Nanobody recognition of a halobacterial core-binding domain protein

The target was a core-binding (CB) domain-containing protein from Halobacteria.

Target sequence: MNEQKRLNAFESGTTVREAVRKYLDHRKNDCGLKQTTVDLEKRRLAYLVDYCDDQGINTISELASHDPDKYRSWRRTDAASEVDTLAESTVDSHMKTIVRFVKFARGREDE

Starting nanobody, numbered sequentially along the chain: QVQLVESGGGMVQPGGSLRLSCAASGFDLGRRNMSWVRRAPGKGPEWVSTILSLDDSTSYADSVKGRFTISRDNAKNTLYLQMNSLKPEDTALYYCATISLTDGEVYIHWGQGTQVTVSS

The predicted pose of the binder on its target:
Amino acid sequence: MNEQKRLNAFESGTTVREAVRKYLDHRKNDCGLKQTTVDLEKRRLAYLVDYCDDQGINTISELASHDPDKYRSWRRTDAASEVDTLAESTVDSHMKTIVRFVKFARGREDE
Amino acid sequence: QVQLVESGGGMVQPGGSLRLSCAASGFDLGRRNMSWVRRAPGKGPEWVSTILSLDDSTSYADSVKGRFTISRDNAKNTLYLQMNSLKPEDTALYYCATISLTDGEVYIHWGQGTQVTVSS
């Protein structure tokens, strides 16, 4: 039994915002990532938070049942460069962070 | 209905300062990632600054770093851009912007913009 998995599993009512904050703390303090990497993941997850607010997704339980392809399609648009599309490699990198976060929130963090 | 109204632009000499405002209605500005974007004459849009909804952390384009400060007043539902040490190359139409998803459709929201002109 992975002890980290049990410690990271959230109650079904845990909010997405709370789980993101705990995830970022975990990445910095438990995984030893550089602050620049943690900041990158934070920026990626901030878009997920906006998306969840738009969709009425408040809890990790609700997020876990949501179709990730809908988020991927939404993320391709960038407000600062709306006349240009995000590169597929950029979207793919964002999705990797999202998947890792969801696994963490469900107690399946072993990537 | 989401609406964004920018104001506070004007003409200023190099080295001067301006504070732009973006009044939001139809949504809670404090719960959204919000950005400032500018469009200089004859150029496409250029990202200026973003404030994140998660923790209010901020980021800036290299060209404005150290001179511009993004902030918001959630009680007034208003976003700000404090612009100091202005240069002629900062001349542009400035917009606040955010992205939303409604009924499966992606929308980019911005206002009409506010003009900033920096010249002698």

All structures and binding outcomes were computed predictions, not measurements.

1. Leu54→Val + Ser57→Asp + Leu101→Pro made the nanobody a poorer predicted binder. Binder Leu54 had rested against target Val20 and Lys42, while binder Leu101 made a backbone hydrogen bond to target Asp54. Proline lacks an amide hydrogen and may have broken that bond, but the variant could not be placed reliably. The starting sequence remained the working design.

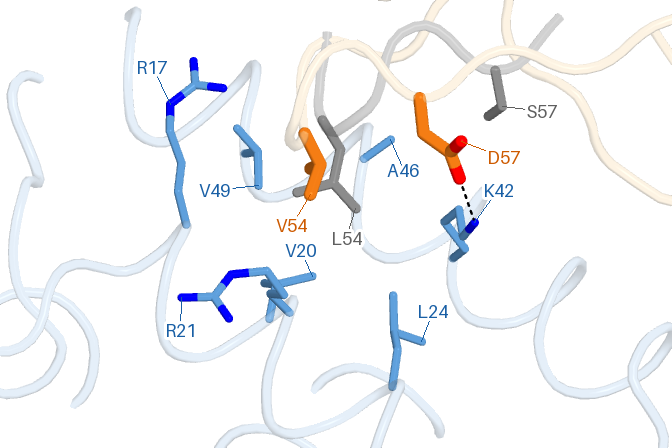
Leu54→Val and Ser57→Asp, with old side chains gray, new ones orange, and target residues including Val20, Arg21 and Lys42 blue. Each close-up shows one of several predicted models, with close polar atoms joined by dashes; a bond that most other predictions lack is treated as absent in the text.

2. Thr58→Val was predicted to be neutral and was not kept. Neither side chain made steady contact with the target from this CDR2 position, consistent with a dispensable hydroxyl.

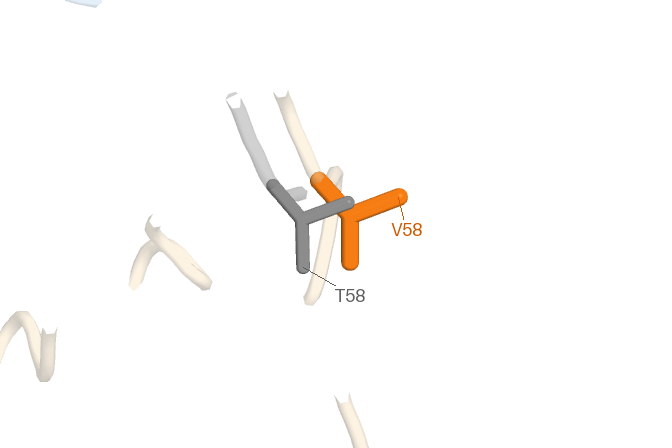
Thr58→Val, with no target residue near enough to draw.

3. Asn33→Ser + Ala97→Val + Leu101→Asn underperformed in silico. Binder Asn33 had hydrogen-bonded to target Ala46 and Asp50, whereas binder Ala97 only grazed the target. A polar replacement for Leu101 plausibly suited the rings of target Tyr51 and Trp74 less well, although no dependable complex emerged to show this.

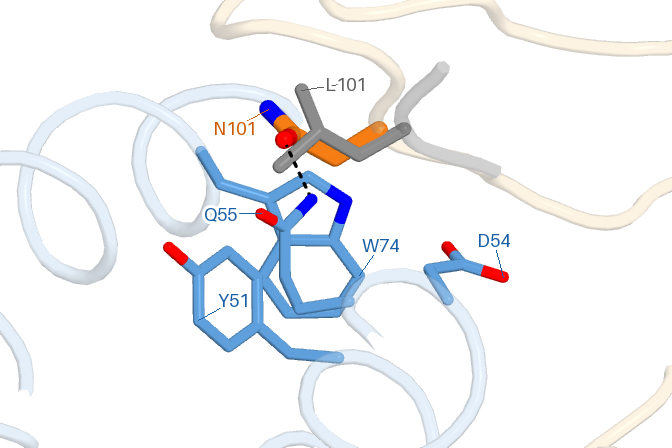
Leu101→Asn beside target Tyr51, Asp54, Gln55 and Trp74.

4. Asn33→Ile + Leu52→Phe + Val106→Ile scored below the working design. Binder Leu52 had lain against target Arg43 and Ala46, and binder Val106 against target Trp74 and Thr77. Added bulk there, or a hydrophobic residue facing target Asp50, may have been unfavorable, but the new binding geometry was uncertain.

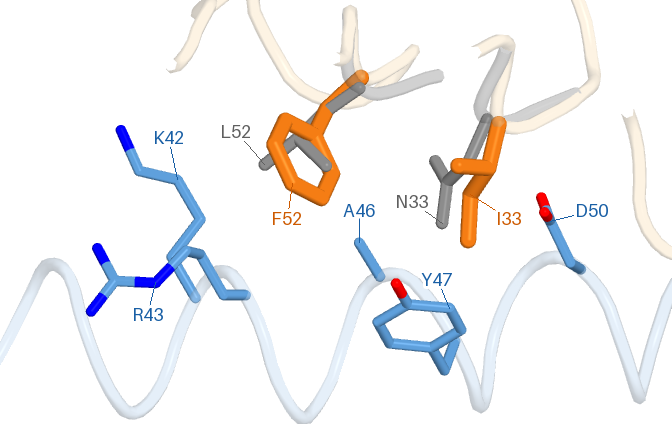
Asn33→Ile and Leu52→Phe, overlaid on the earlier pose, with target Arg43, Ala46 and Asp50.

5. Arg32→Asn + Ile108→Thr was predicted to be deleterious. The mutations removed a charge that had paired with target Asp54 and shrank a side chain that had covered target Thr77 and Ala79. Either could have mattered; the replacements' contacts could not be assigned.

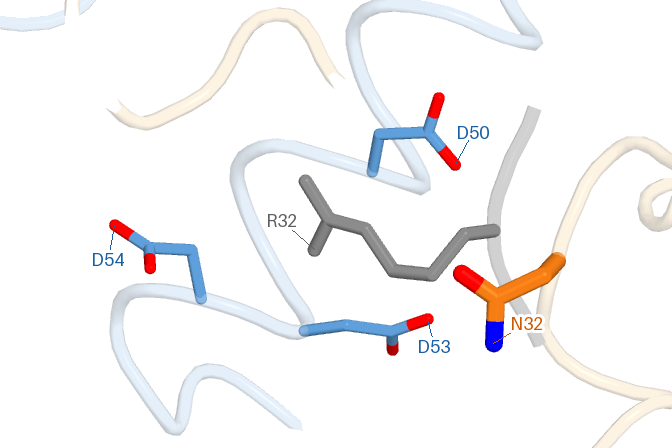
Arg32→Asn near target Asp50, Asp53 and Asp54.

6. Ser57→Ile + Ile99→Lys scored far above the working design and replaced it. In CDR2, isoleucine packed against target Lys42, which serine had only brushed. In CDR3, lysine retained packing against target Trp74 and added hydrogen bonds to the backbone of target Trp74 and Thr77. Its ammonium group probably suited the carbonyls exposed where that helix ends, although the two mutations were not tested separately.

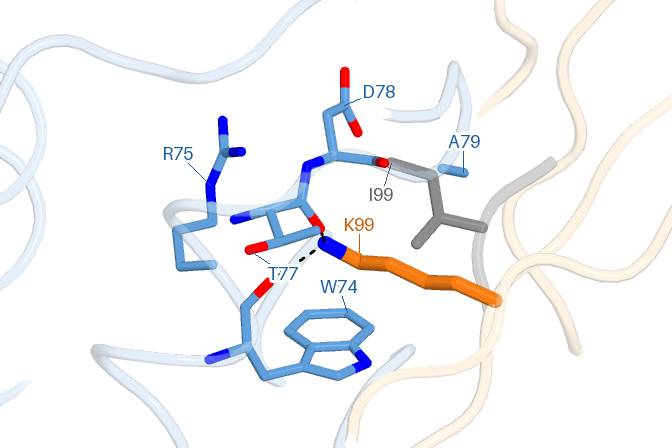
Ile99→Lys with target Trp74, Thr77, Asp78 and Ala79.

7. Arg31→Tyr + Asn33→Arg + Thr50→Tyr gave a poorer predicted binder. Binder Arg33 gained a salt bridge to target Asp78, and binder Tyr50 a hydrogen bond to target Tyr47. Replacing binder Arg31 relieved a like-charge approach to target Arg17 but sacrificed a salt bridge to target Asp53, and binder Arg32 lost its bridge to target Asp50. The losses may have outweighed the gains.

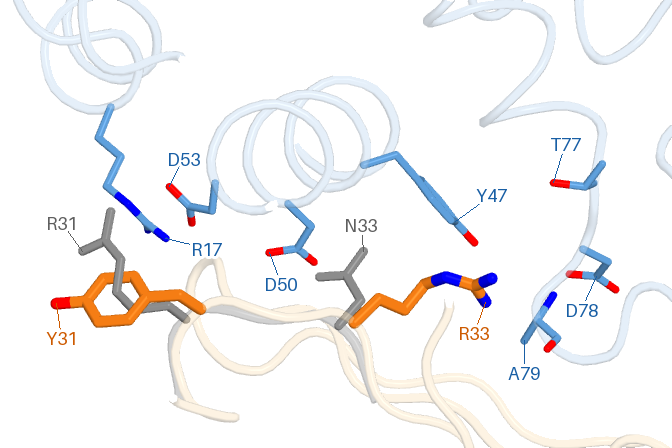
Asn33→Arg and Arg31→Tyr with target Arg17, Asp50, Asp53 and Asp78.

8. Leu52→Tyr + Leu54→Tyr underperformed the working design in silico. Both CDR2 positions kept their partners, while binder Tyr52 added a hydrogen bond to target Tyr47 and binder Tyr54 reached target Val20 and Val49. These richer contacts did not explain the decline.

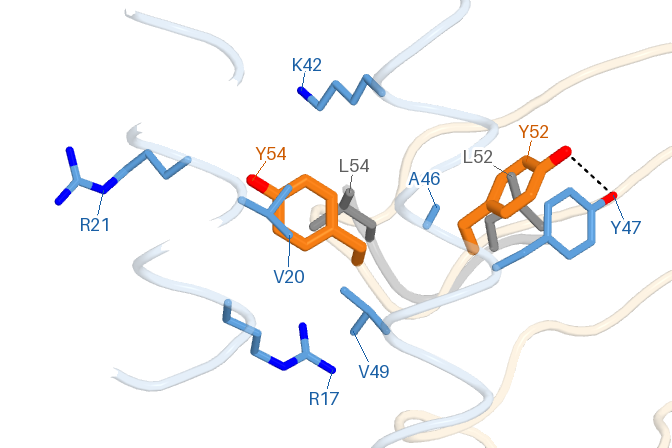
Leu52→Tyr and Leu54→Tyr among target Val20, Lys42, Ala46 and Tyr47.

9. Tyr107→His was predicted to be beneficial and was carried forward. Neither residue touched the target steadily, so the effect was presumably indirect, perhaps through the conformation of CDR3. Elsewhere, binder Ser53 gained hydrogen bonds to target Asp50 and binder Asn33 met target Trp74, while binder Arg32 lost some contacts.

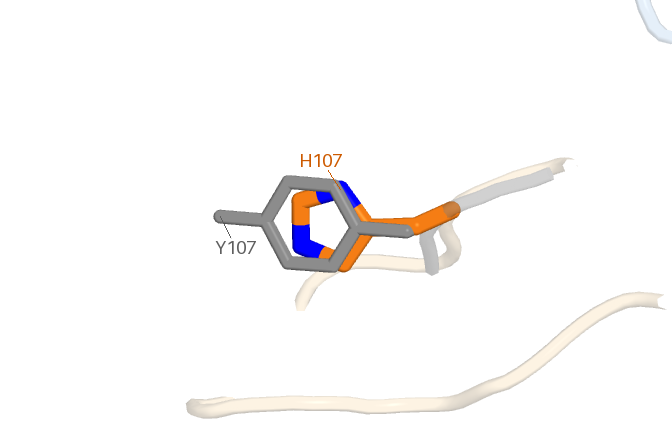
Tyr107→His, with no target residue within drawing range.

10. Asn33→Gly + Asp103→Gly + Glu105→Lys outperformed the working design in silico, and all three mutations were kept. Binder Gly33 gave up packing against target Asp50 and Trp74 but preserved the backbone hydrogen bond to the former. The two CDR3 positions made no steady target contact before or after. Altered loop flexibility or a more positive charge might have helped; the contacts offered no clear explanation.

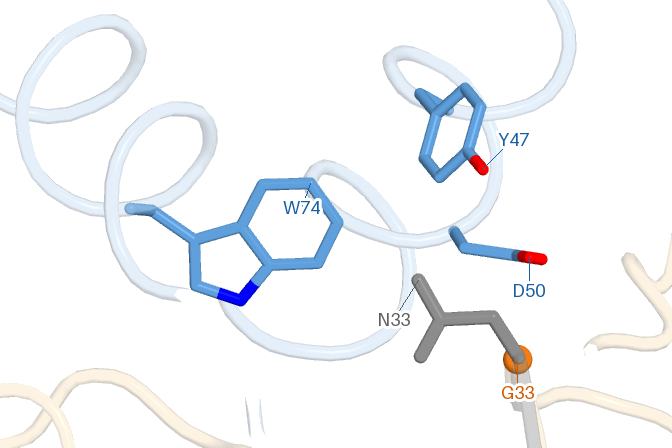
Asn33→Gly beside target Tyr47, Asp50 and Trp74.

11. Ser53→Asp + Leu54→Val + Leu101→Ala scored below the working design. The new aspartate formed a salt bridge with target Arg17, but lost serine's hydrogen bonds to target Asp50 and approached the like charge of target Asp53. Valine preserved the neighboring packing. Alanine kept its backbone bonds but exchanged packing against target Tyr51, Gln55 and Lys70 for Trp74. Repulsion and reduced burial were both plausible costs.

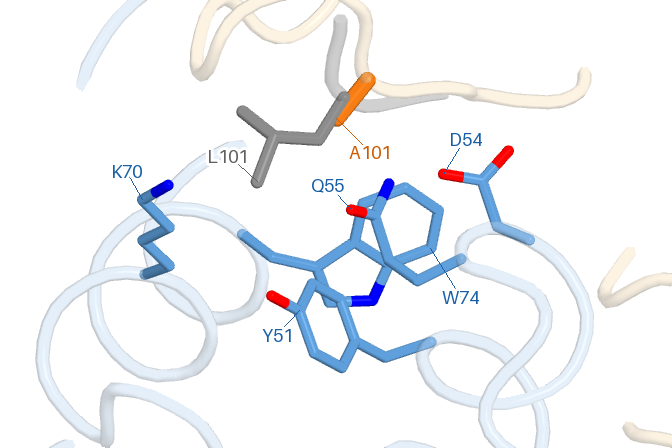
Leu101→Ala with target Tyr51, Gln55, Lys70 and Trp74.

12. Asp55→Phe + Lys99→Arg + Leu101→Phe produced a far poorer predicted binder. Binder Phe55 spread across target Val20, Arg21 and Leu24 but could not keep the salt bridge to target Lys42, a residue that binder Leu54 also stopped touching. Binder Arg99 reproduced lysine's contacts, and binder Phe101 reached target Ser73 and Trp74. The lost charge pair was a reasonable suspect, though not isolated.

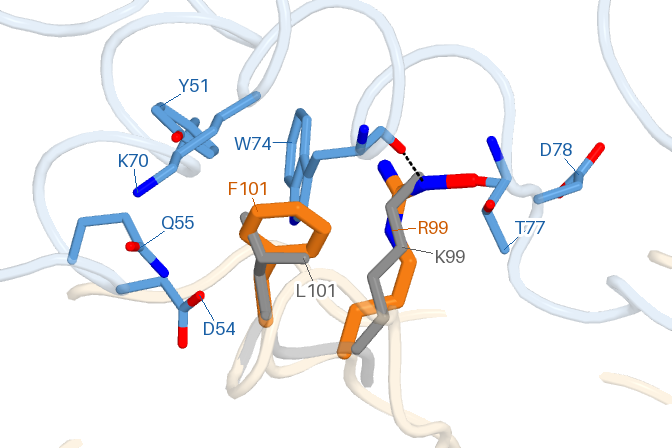
Leu101→Phe and Lys99→Arg with target Tyr51, Lys70, Trp74 and Thr77.

13. Gly33→Arg + Asp55→Gln was predicted to be strongly deleterious. Arginine paired with target Asp78 but came close to positively charged target Arg75. Glutamine reduced the salt bridge with target Lys42 to a hydrogen bond. Both large declines thus involved removing binder Asp55, suggesting that its charge mattered, although arginine at position 33 had also accompanied the decline in variant 7.

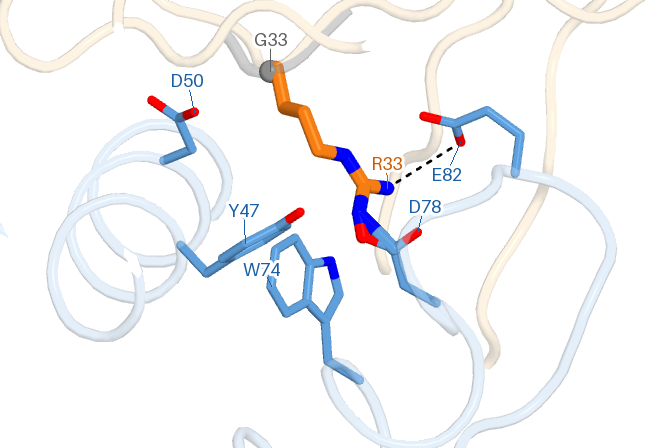
Gly33→Arg among target Tyr47, Asp50, Trp74 and Asp78.

14. Ser100→Asn scored about level with the working design and was not adopted. Both side chains merely skirted target Asp54 and Trp74. The salt bridge from binder Arg32 to target Asp54 disappeared without evident cost.

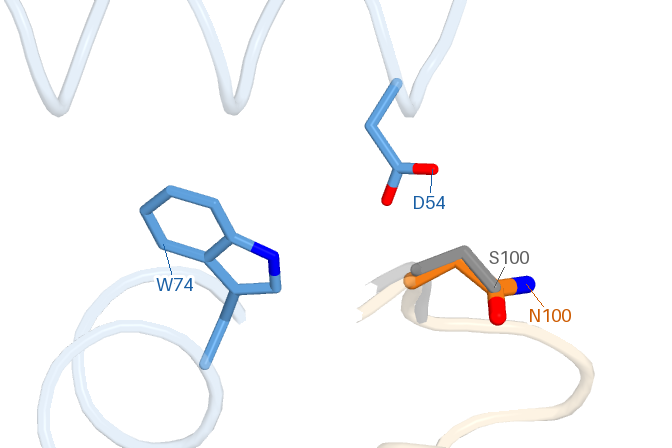
Ser100→Asn near target Asp54 and Trp74.

15. Leu54→Pro underperformed in silico. Proline kept contact with target Ala46 but traded target Lys42 for Val49, and binder Arg32 again lost its salt bridge. Since valine and tyrosine here had also appeared only in poorer variants, leucine's particular shape probably suited this helical surface.

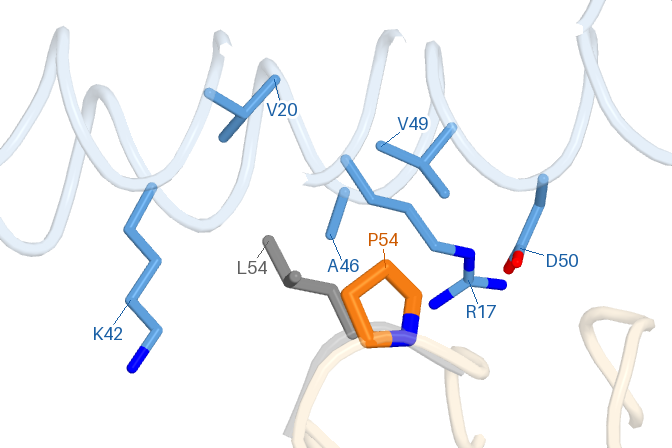
Leu54→Pro with target Lys42, Ala46 and Val49.

16. Arg32→Tyr + Ile57→Tyr scored below the working design. Binder Tyr32 touched target Asp54 without pairing charges. Binder Tyr57 extended from target Lys42 to Arg43, while binder Thr58 lost its backbone hydrogen bond to that arginine. Because variant 14 had tolerated losing the same salt bridge, disturbance of CDR2 may have contributed.

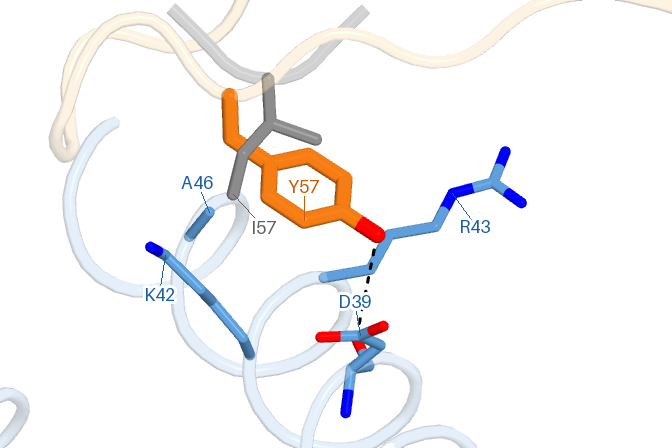
Ile57→Tyr beside target Asp39, Lys42, Arg43 and Ala46.

The best design was variant 10, a far better predicted binder than the starting nanobody, with a confidently modelled interface. It carried Asn33→Gly + Ser57→Ile + Ile99→Lys + Asp103→Gly + Glu105→Lys + Tyr107→His.

Final sequence: QVQLVESGGGMVQPGGSLRLSCAASGFDLGRRGMSWVRRAPGKGPEWVSTILSLDDITSYADSVKGRFTISRDNAKNTLYLQMNSLKPEDTALYYCATKSLTGGKVHIHWGQGTQVTVSS

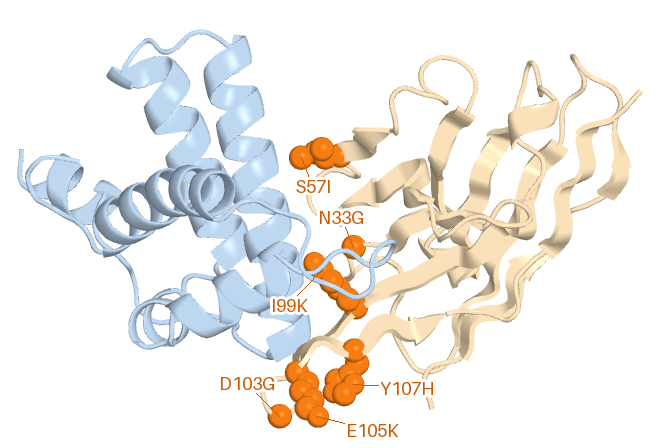
The final complex, with the target pale blue, the binder pale orange, and side chains differing from the start as orange spheres.

In CDR2, the predictions favored aliphatic side chains at binder positions 52, 54 and 57 along the helix bearing target Lys42, Ala46 and Tyr47. They also favored a carboxylate at 55 facing target Lys42 and a small, neutral hydrogen-bonding residue at 53 between target Arg17 and Asp50. In CDR1, the preferred design held arginines at 31 and 32 opposite target Asp53 and Asp54, with glycine at 33 bonding through its backbone. In CDR3, it placed lysine at 99 against the backbone of target Trp74 and Thr77, leucine at 101 against target Tyr51, and aliphatic residues at 106 and 108. Histidine was preferred to tyrosine at 107 despite lacking steady target contact.

The predictions disfavored variants that neutralized binder Asp55, replaced binder Leu54 or Leu101, put a bulky residue at 33, or introduced aromatic rings into CDR2, although most of this evidence came from combined mutations. Matching charge and side-chain shape appeared to matter more than adding contacts.